# Fitting a nanobody to a monoheme cytochrome c

The site on this monoheme cytochrome c from Alteromonadales poses a mixed chemical problem. Its helices expose phenylalanine, methionine, alanine and glycine, with lysines among them and acidic residues along one edge. A binder has to cover nonpolar surface while accommodating charges of both signs. All structures and binding effects described here come from computation, and none from laboratory measurement.

Target sequence: MKKILLTLVAGTLLASTAQAHNFEDAKDAIQYRQSGFSLIAYNFGDMGAMMKGKKPFDAETFAMRAKNVAALSHIPFEGFIDGSDKGDTEALAKVWQDKADFDAKMKTFQENAAILATVAQKGDQAEIKQAFMDTGKSCKGCHDVYKKD

Starting nanobody: QVQLVESGGGLVQAGGSLRLSCAASGRTFSNYAMGWFRQAPGKEREFVAAINRFNGITYYADSVKGRFTISRDNAKNTVYLQMNSLKPEDTAVYYCAALILAIGDDDDAELVSYWGQGTQVTVSS

Backbone model:
């Protein structure tokens, strides 16, 4: 009498579909874009301080700050994922409702920051002032429409 | 919405002192550079002083350097303008402003997102 007892250990294979995101959740995306904007603001502000003699003007440092602003101008955009209008954020839901306009304003900022990086290397003070103000106005233009009061 | 409410204006004799305050409401005060502009009757609004949000760097118009001091208290959402050695030429309406960034000249007005209602300062001779 040979009973072969097949003990089937039914391992429940849970097929989970892992949906990979750039961020684990909206909180991480919000922190990412806020950190990017803080770095932009520091670099841009340091350029302003040098232009106004609050610290010594160093052409190499000034050009580096402008390159940083230009490179960083692309970074926060990745952090505007769906559903990140909620939580600890100052971004209005309008960013996602008027996405084409938001994208256009971000592109204008990126273009102005690139011009600033170019003219910062030349040392022409009038061109630098104009590019600096144009970049600042593009920051304001987006903030006035898409940032919470 | 951000509201900026100035206080501390008044009448003072030449050589005297006043301290202006600007209380901000709404979104966090620390997200803006803060500044003061002034406008005398029949004149254009002019830059007075500003303080940036990061490192506390301050800017002053040449006409007020050494006499005025700007400071901020982020915990109270308040910016101050200490005005010493006041002159009749300092007579104006003083406006608090919240800016994207201050570089310390009249062009900073182009970067202002929010203006206060103004407070009158009158310096008699």

Residues are numbered sequentially along each chain, without an antibody numbering scheme. The nanobody engages the site mainly through CDR3, its third binding loop, with support from CDR1 and CDR2. Each mutant is built on the best design so far, initially the starting sequence, and every swap is in the binder.

## Lysine in place of Leu101

With lysine in place of Leu101, the binder is predicted to bind far more weakly than the starting design. This CDR3 leucine rests against the target's Phe44, Gly45 and Phe132, whereas the mutant has no reliable docked arrangement. A plausible cause is that lysine brings a positive charge to a nonpolar patch on a surface already rich in lysines. Leucine stays.

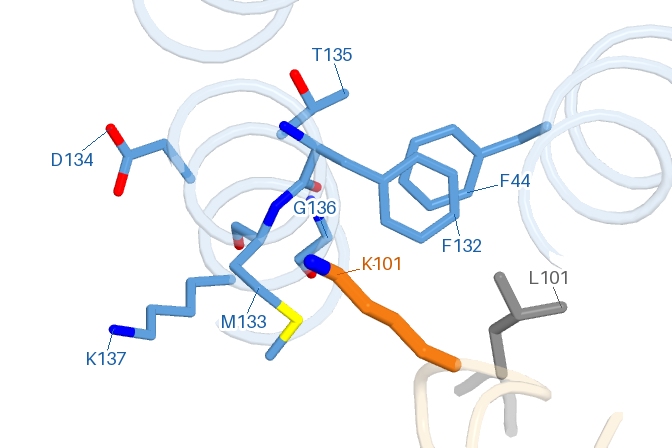
Lysine in place of Leu101, laid onto the earlier pose near target Phe44 and Phe132, with the old side chain gray, the new one orange and target residues blue. Dashes in these pictures mark polar contacts in a single prediction; the description keeps to bonds found in a majority of the models.

## Valine in place of Tyr114

If valine in place of Tyr114 is tested, it is expected to come out behind the starting design. The tyrosine, at the end of CDR3, hydrogen-bonds to the target's Asp149. Valine is short, has no side-chain donor and makes no lasting contact. New packing between binder Asp107 and target Met133 apparently does not compensate, and tyrosine is retained.

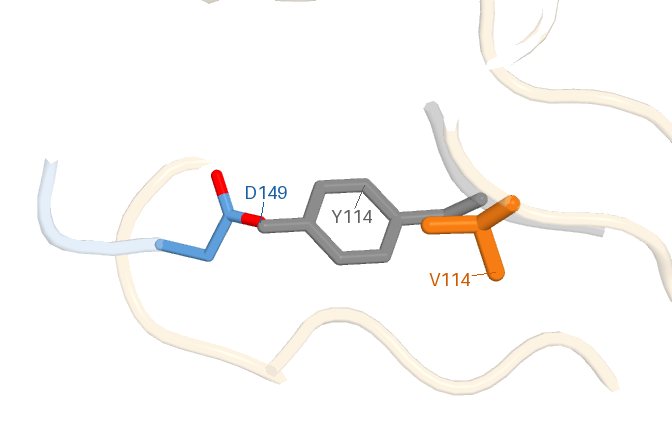
Valine in place of Tyr114, shown with target Asp149.

## Methionine in place of Phe54, leucine in place of Val112

Methionine in place of Phe54, together with leucine in place of Val112, falls far short of the starting design in the prediction. Phe54 in CDR2 lies against target Ala41, while Val112 in CDR3 only grazes target Lys140. The double mutant cannot be placed on the target with confidence, so contacts cannot tell us which swap is responsible. Both are dropped.

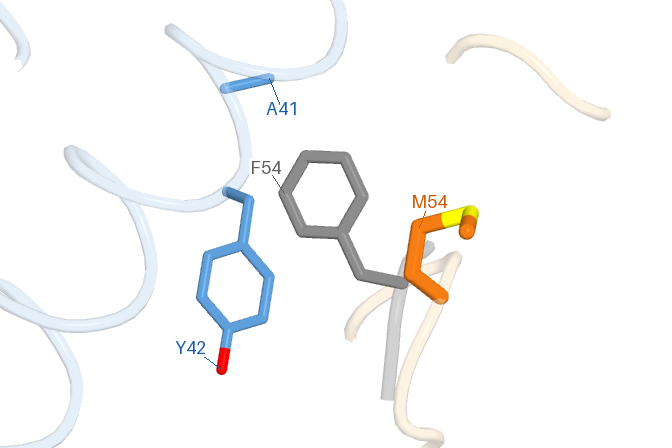
Methionine in place of Phe54, laid onto the earlier pose beside target Ala41 and Tyr42.

## Isoleucine in place of Phe54

With isoleucine in place of Phe54, the binder is predicted to bind more strongly than the starting design. The aromatic ring packed against target Ala41, and the smaller, branched side chain only brushes it. Contacts therefore do not explain the gain, although a compact hydrophobic group may be easier to accommodate beside this helix. This mutant becomes the best design so far.

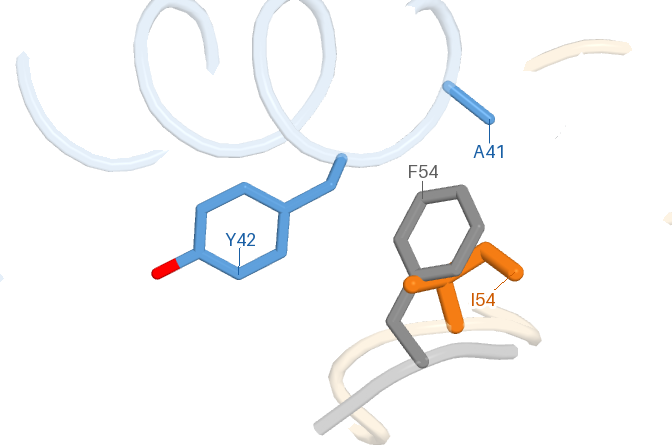
Isoleucine in place of Phe54, beside target Ala41 and Tyr42.

## Leucine in place of Ile57

Leucine in place of Ile57 should, by the model's estimate, come out about level with the best design so far. Both isomers pack against target Lys54 from CDR2. A lysine offers a hydrocarbon stem as well as a charged tip, and either branching pattern seems able to lie along it. With nothing gained, Ile57 remains.

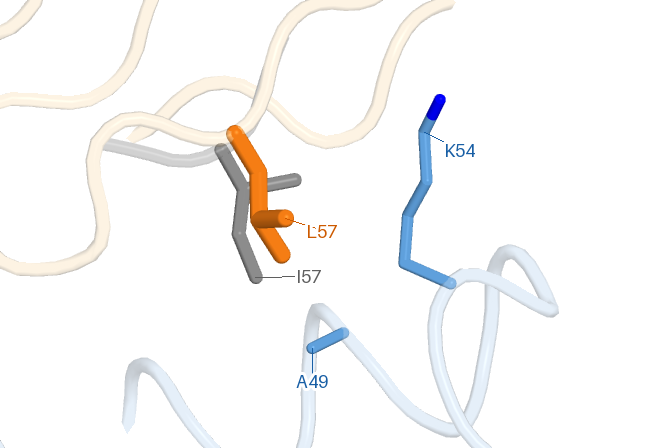
Leucine in place of Ile57, with target Ala49 and Lys54.

## Glutamine in place of Tyr114

Glutamine in place of Tyr114 underperforms the best design so far in computed binding. Glutamine can donate hydrogen bonds, yet it fails to take over the tyrosine's bond to target Asp149 and finds no stable partner. Binder Val2 gains a backbone hydrogen bond to that aspartate without rescuing the result. Taken with valine, this suggests that tyrosine's reach and rigidity matter as well as its polarity. The swap is set aside.

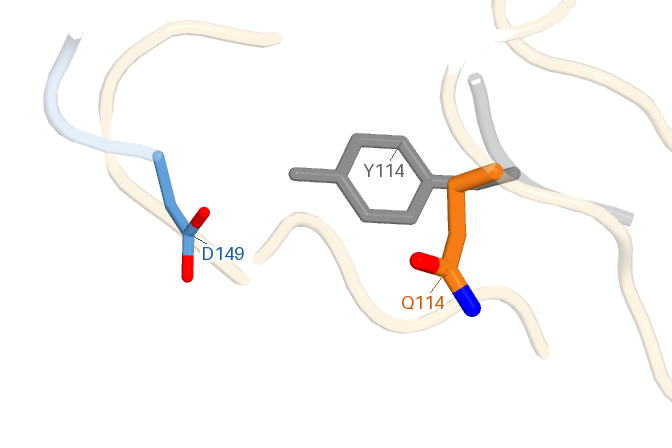
Glutamine in place of Tyr114, shown with target Asp149.

## Phenylalanine in place of Tyr32, glycine in place of Asp105

With phenylalanine in place of Tyr32 and glycine in place of Asp105, predicted binding is far weaker than for the best design so far. Neither aromatic residue at CDR1 position 32 holds a contact with the target. In CDR3, Asp105 forms salt bridges with target Lys52 and Lys129, whereas glycine scarcely reaches Lys52. Binder Ile103 also loses its packing on Lys129. The missing salt bridges are the likelier cause, but the pair does not separate the effects. Neither swap is kept.

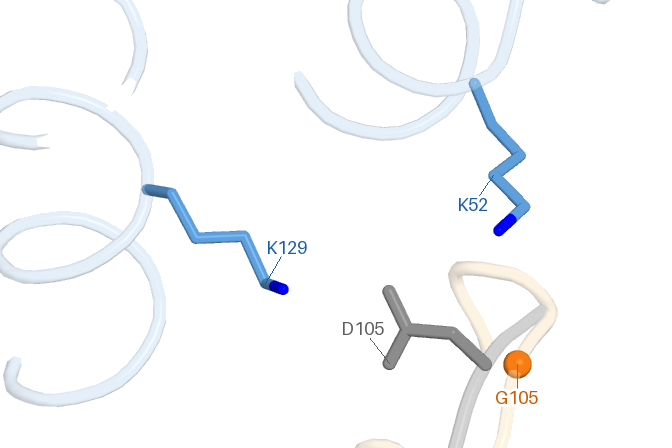
Glycine in place of Asp105, with target Lys52 and Lys129.

## Arginine in place of Ser113

If arginine in place of Ser113 is tested, it is expected to come out ahead of the best design so far. The CDR3 serine offers a hydrogen bond to target Asp144. Arginine forms salt bridges with Asp144 and Asp149, hydrogen-bonds to the backbone of His143, Lys147 and Lys148, and packs against His143 and Lys147.

Its long stem and positively charged, donor-rich tip appear well matched to the carboxylates and backbone carbonyls at this helix end. Elsewhere, binder Tyr32 gains a hydrogen bond to target His143, and binder Ile54 settles against target Ala41. Arg113 is carried forward alongside Ile54.

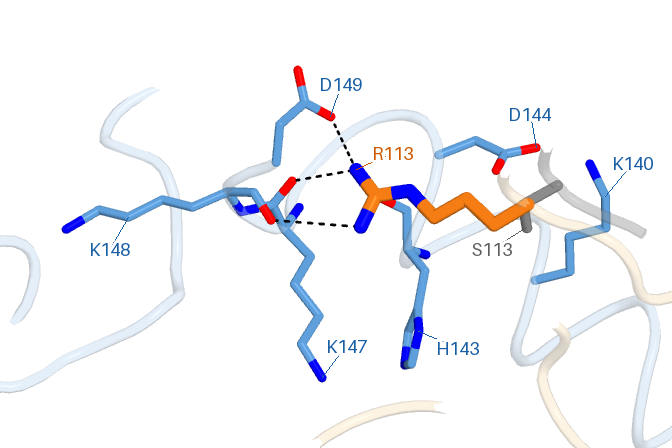
Arginine in place of Ser113, among target His143, Asp144, Lys147, Lys148 and Asp149.

## Methionine in place of Leu101

Methionine in place of Leu101 roughly matches the best design so far in predicted binding. It keeps the leucine's packing on target Phe44 and Gly45 but gives up Phe132. This patch seems to tolerate a flexible, uncharged side chain of similar size, even with altered contacts. Leu101 stays in place.

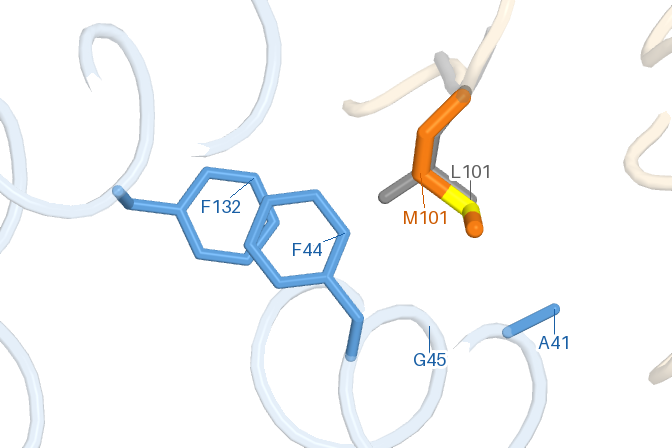
Methionine in place of Leu101, near target Phe44, Gly45 and Phe132.

## Leucine in place of Ile100, asparagine in place of Ile103

With leucine in place of Ile100 and asparagine in place of Ile103, the binder is predicted to bind far more weakly than the best design so far. At CDR3 position 100, both isomers touch target Cys139, Lys140 and His143. At 103, asparagine keeps target Lys52 and Phe132 but loses the isoleucine's contacts with Gly48 and Lys129. Target His143 also loses its hydrogen bond to binder Tyr32 and its packing with Arg113.

A polar amide may suit the nonpolar surroundings poorly, but this pair cannot assign the loss to either swap. Both isoleucines remain.

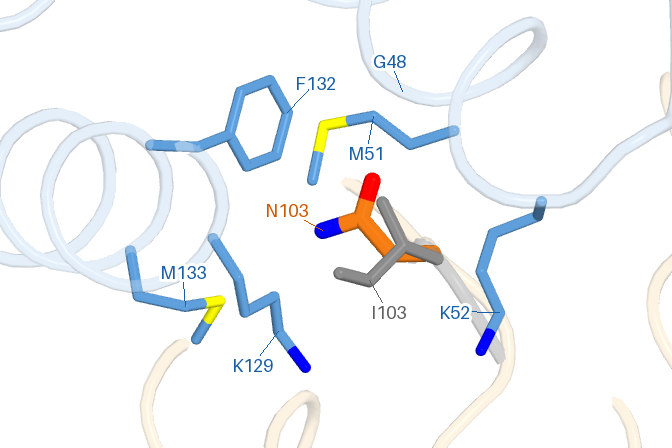
Asparagine in place of Ile103, among target Gly48, Lys52, Lys129 and Phe132.

## Tryptophan in place of Leu111

Tryptophan in place of Leu111 is expected to come out far behind the best design so far. This CDR3 leucine sits against target Met133, Gly136 and Lys137, where the glycine leaves a shallow opening on the helix. The mutant yields no dependable model of the complex. The large, rigid indole probably cannot fit where leucine does, and it is not adopted.

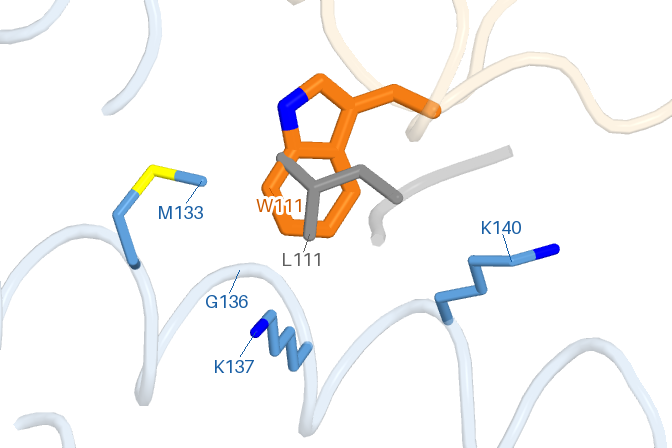
Tryptophan in place of Leu111, with target Met133, Gly136 and Lys137.

## Valine in place of Asp105

Valine in place of Asp105 underperforms the best design so far by a wide predicted margin. The salt bridges to target Lys52 and Lys129 give way to a glancing contact with Lys52. Binder Gly104 gains a backbone hydrogen bond to that lysine, but binder Ile103 stops packing on it, and Tyr32 loses its bond to target His143. As with glycine, the likely problem is the loss of a negative charge between two lysines. Aspartate is retained.

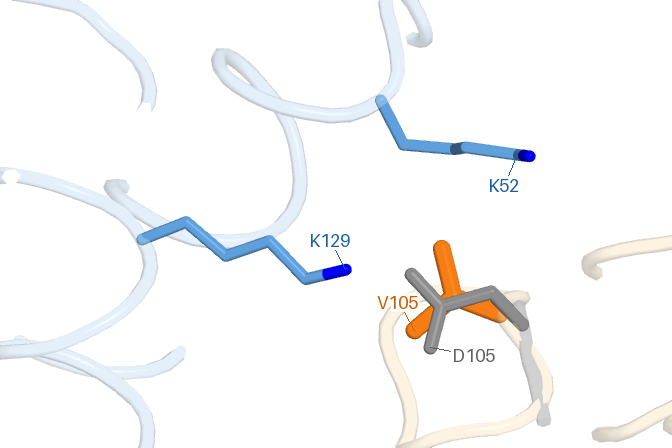
Valine in place of Asp105, with target Lys52 and Lys129.

## Leucine in place of Ile100

With leucine in place of Ile100 as the only swap, computed binding is far weaker than for the best design so far. Leucine still packs on target Cys139, Lys140 and His143, but binder Tyr32 again loses its hydrogen bond to His143, and Arg113 its packing there. Isoleucine branches closer to the backbone, which may help position these neighbors.

Ile100 stays. Since this swap alone is enough for a large predicted loss, the earlier pair tells us little about asparagine at 103.

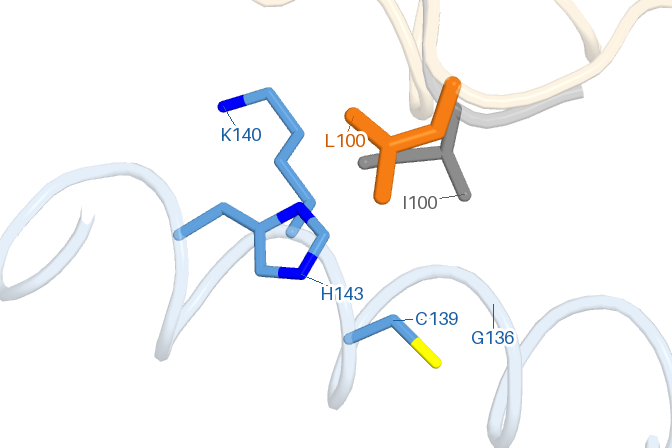
Leucine in place of Ile100, against target Cys139, Lys140 and His143.

## Leucine in place of Ile103, tyrosine in place of Arg113

If leucine in place of Ile103 and tyrosine in place of Arg113 are tested together, the model expects them to land far behind the best design so far. Ile103 packs on target Gly48, Lys52, Lys129 and Phe132, while Arg113 bridges target Asp144 and Asp149. No convincing bound pose emerges for the mutant. Tyrosine cannot form those salt bridges, making it the more obvious suspect, though neither swap is isolated. The pair is discarded.

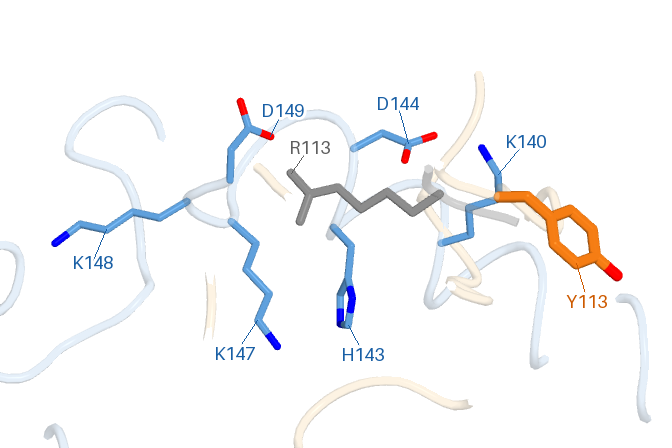
Tyrosine in place of Arg113, laid onto the earlier pose near target His143, Asp144 and Asp149.

## Alanine in place of Arg113

Alanine in place of Arg113 stands far below the best design so far in predicted binding, and its position on the target is uncertain. A methyl group can replace neither the arginine's salt bridges nor its bonds to the target backbone, and it also lacks the original serine's hydroxyl. This supports reading Arg113 as a polar anchor, and it stays.

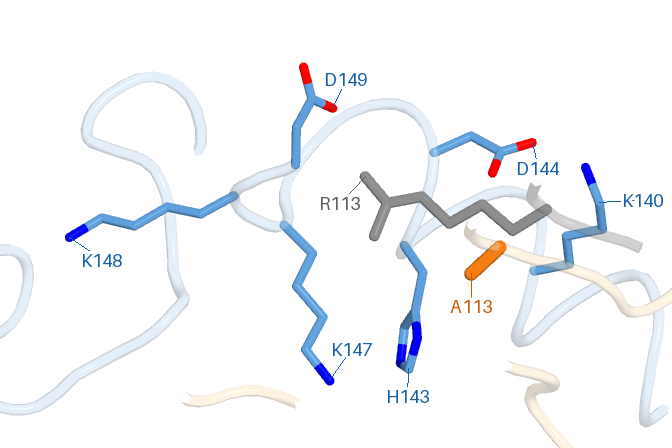
Alanine in place of Arg113, with target His143, Asp144, Lys147 and Asp149.

## Glutamate in place of Leu101, leucine in place of Ile103

With glutamate in place of Leu101 and leucine in place of Ile103, the binder is predicted to bind more strongly than the best design so far. Glu101 keeps contact with target Phe44 and Phe132 but loses Gly45. Leu103 keeps target Gly48, Lys52 and Phe132 but loses Lys129.

These contacts do not account for the improvement, and glutamate forms no salt bridge. Its stem may supply packing while its charge suits the lysine-rich surroundings, which would also fit the result for lysine at 101. Neither swap can be credited alone, and both are carried forward.

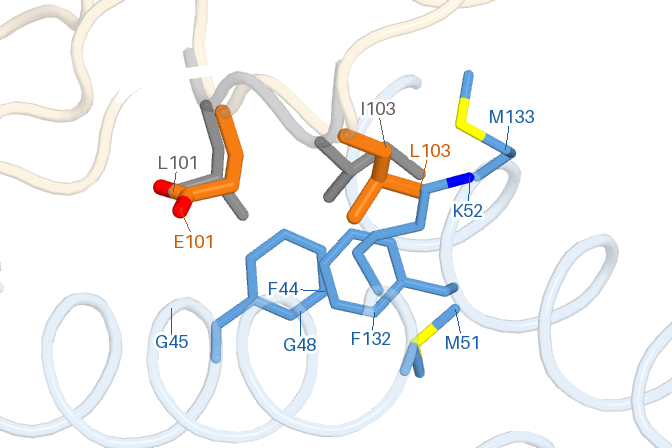
Glutamate in place of Leu101 and leucine in place of Ile103, near target Phe44, Gly48, Lys52 and Phe132.

## Glycine in place of Leu111

Glycine in place of Leu111 should, according to the prediction, come out far behind the best design so far. It removes the side chain that covers target Met133, Gly136 and Lys137, and the mutant has no well-defined docking. Glycine may also loosen the loop. Together with tryptophan, this suggests a need for a medium-sized hydrophobic group, so leucine remains.

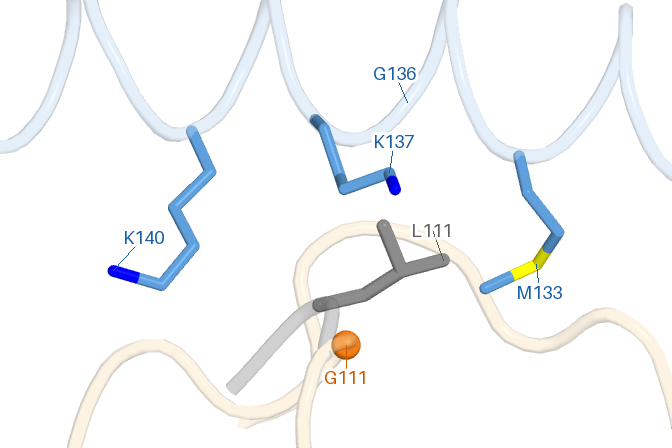
Glycine in place of Leu111, laid onto the earlier pose beside target Met133, Gly136 and Lys137.

## What this target wants from a binder

The best design overall carries isoleucine in place of Phe54, glutamate in place of Leu101, leucine in place of Ile103 and arginine in place of Ser113. It is predicted to bind far better than the starting nanobody, with a confidently modelled interface.

Final nanobody: QVQLVESGGGLVQAGGSLRLSCAASGRTFSNYAMGWFRQAPGKEREFVAAINRINGITYYADSVKGRFTISRDNAKNTVYLQMNSLKPEDTAVYYCAALIEALGDDDDAELVRYWGQGTQVTVSS

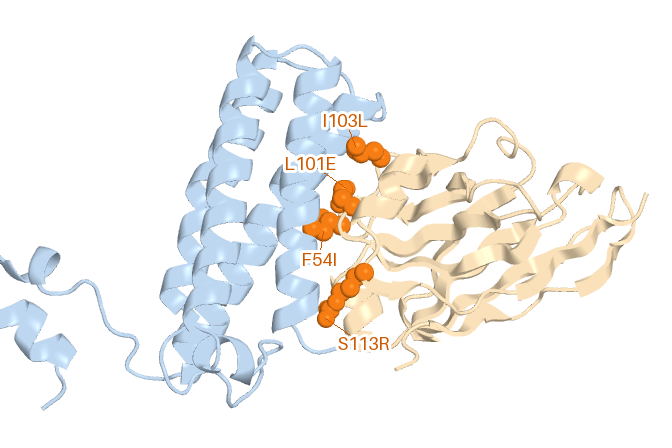
The whole final complex, with the target pale blue, the binder pale orange and side chains that differ from the start as orange spheres.

The predictions favor a CDR3 that combines closely fitted packing with complementary charges. For packing, they favor Ile100 against target Cys139, Lys140 and His143, and Leu111 over target Met133, Gly136 and Lys137. Glu101 and Leu103 are favored as a pair around target Phe132. In CDR2, isoleucine is preferred to phenylalanine at 54, while 57 accepts isoleucine or leucine.

For polar contacts, the predictions favor Asp105 between target Lys52 and Lys129, Arg113 reaching target Asp144, Asp149 and the nearby backbone, and Tyr114 hydrogen-bonded to Asp149. They argue against lysine at 101, losing the charge at 105 or 113, valine or glutamine at 114, and a very large or absent side chain at 111. At position 100, even leucine is a swap to avoid.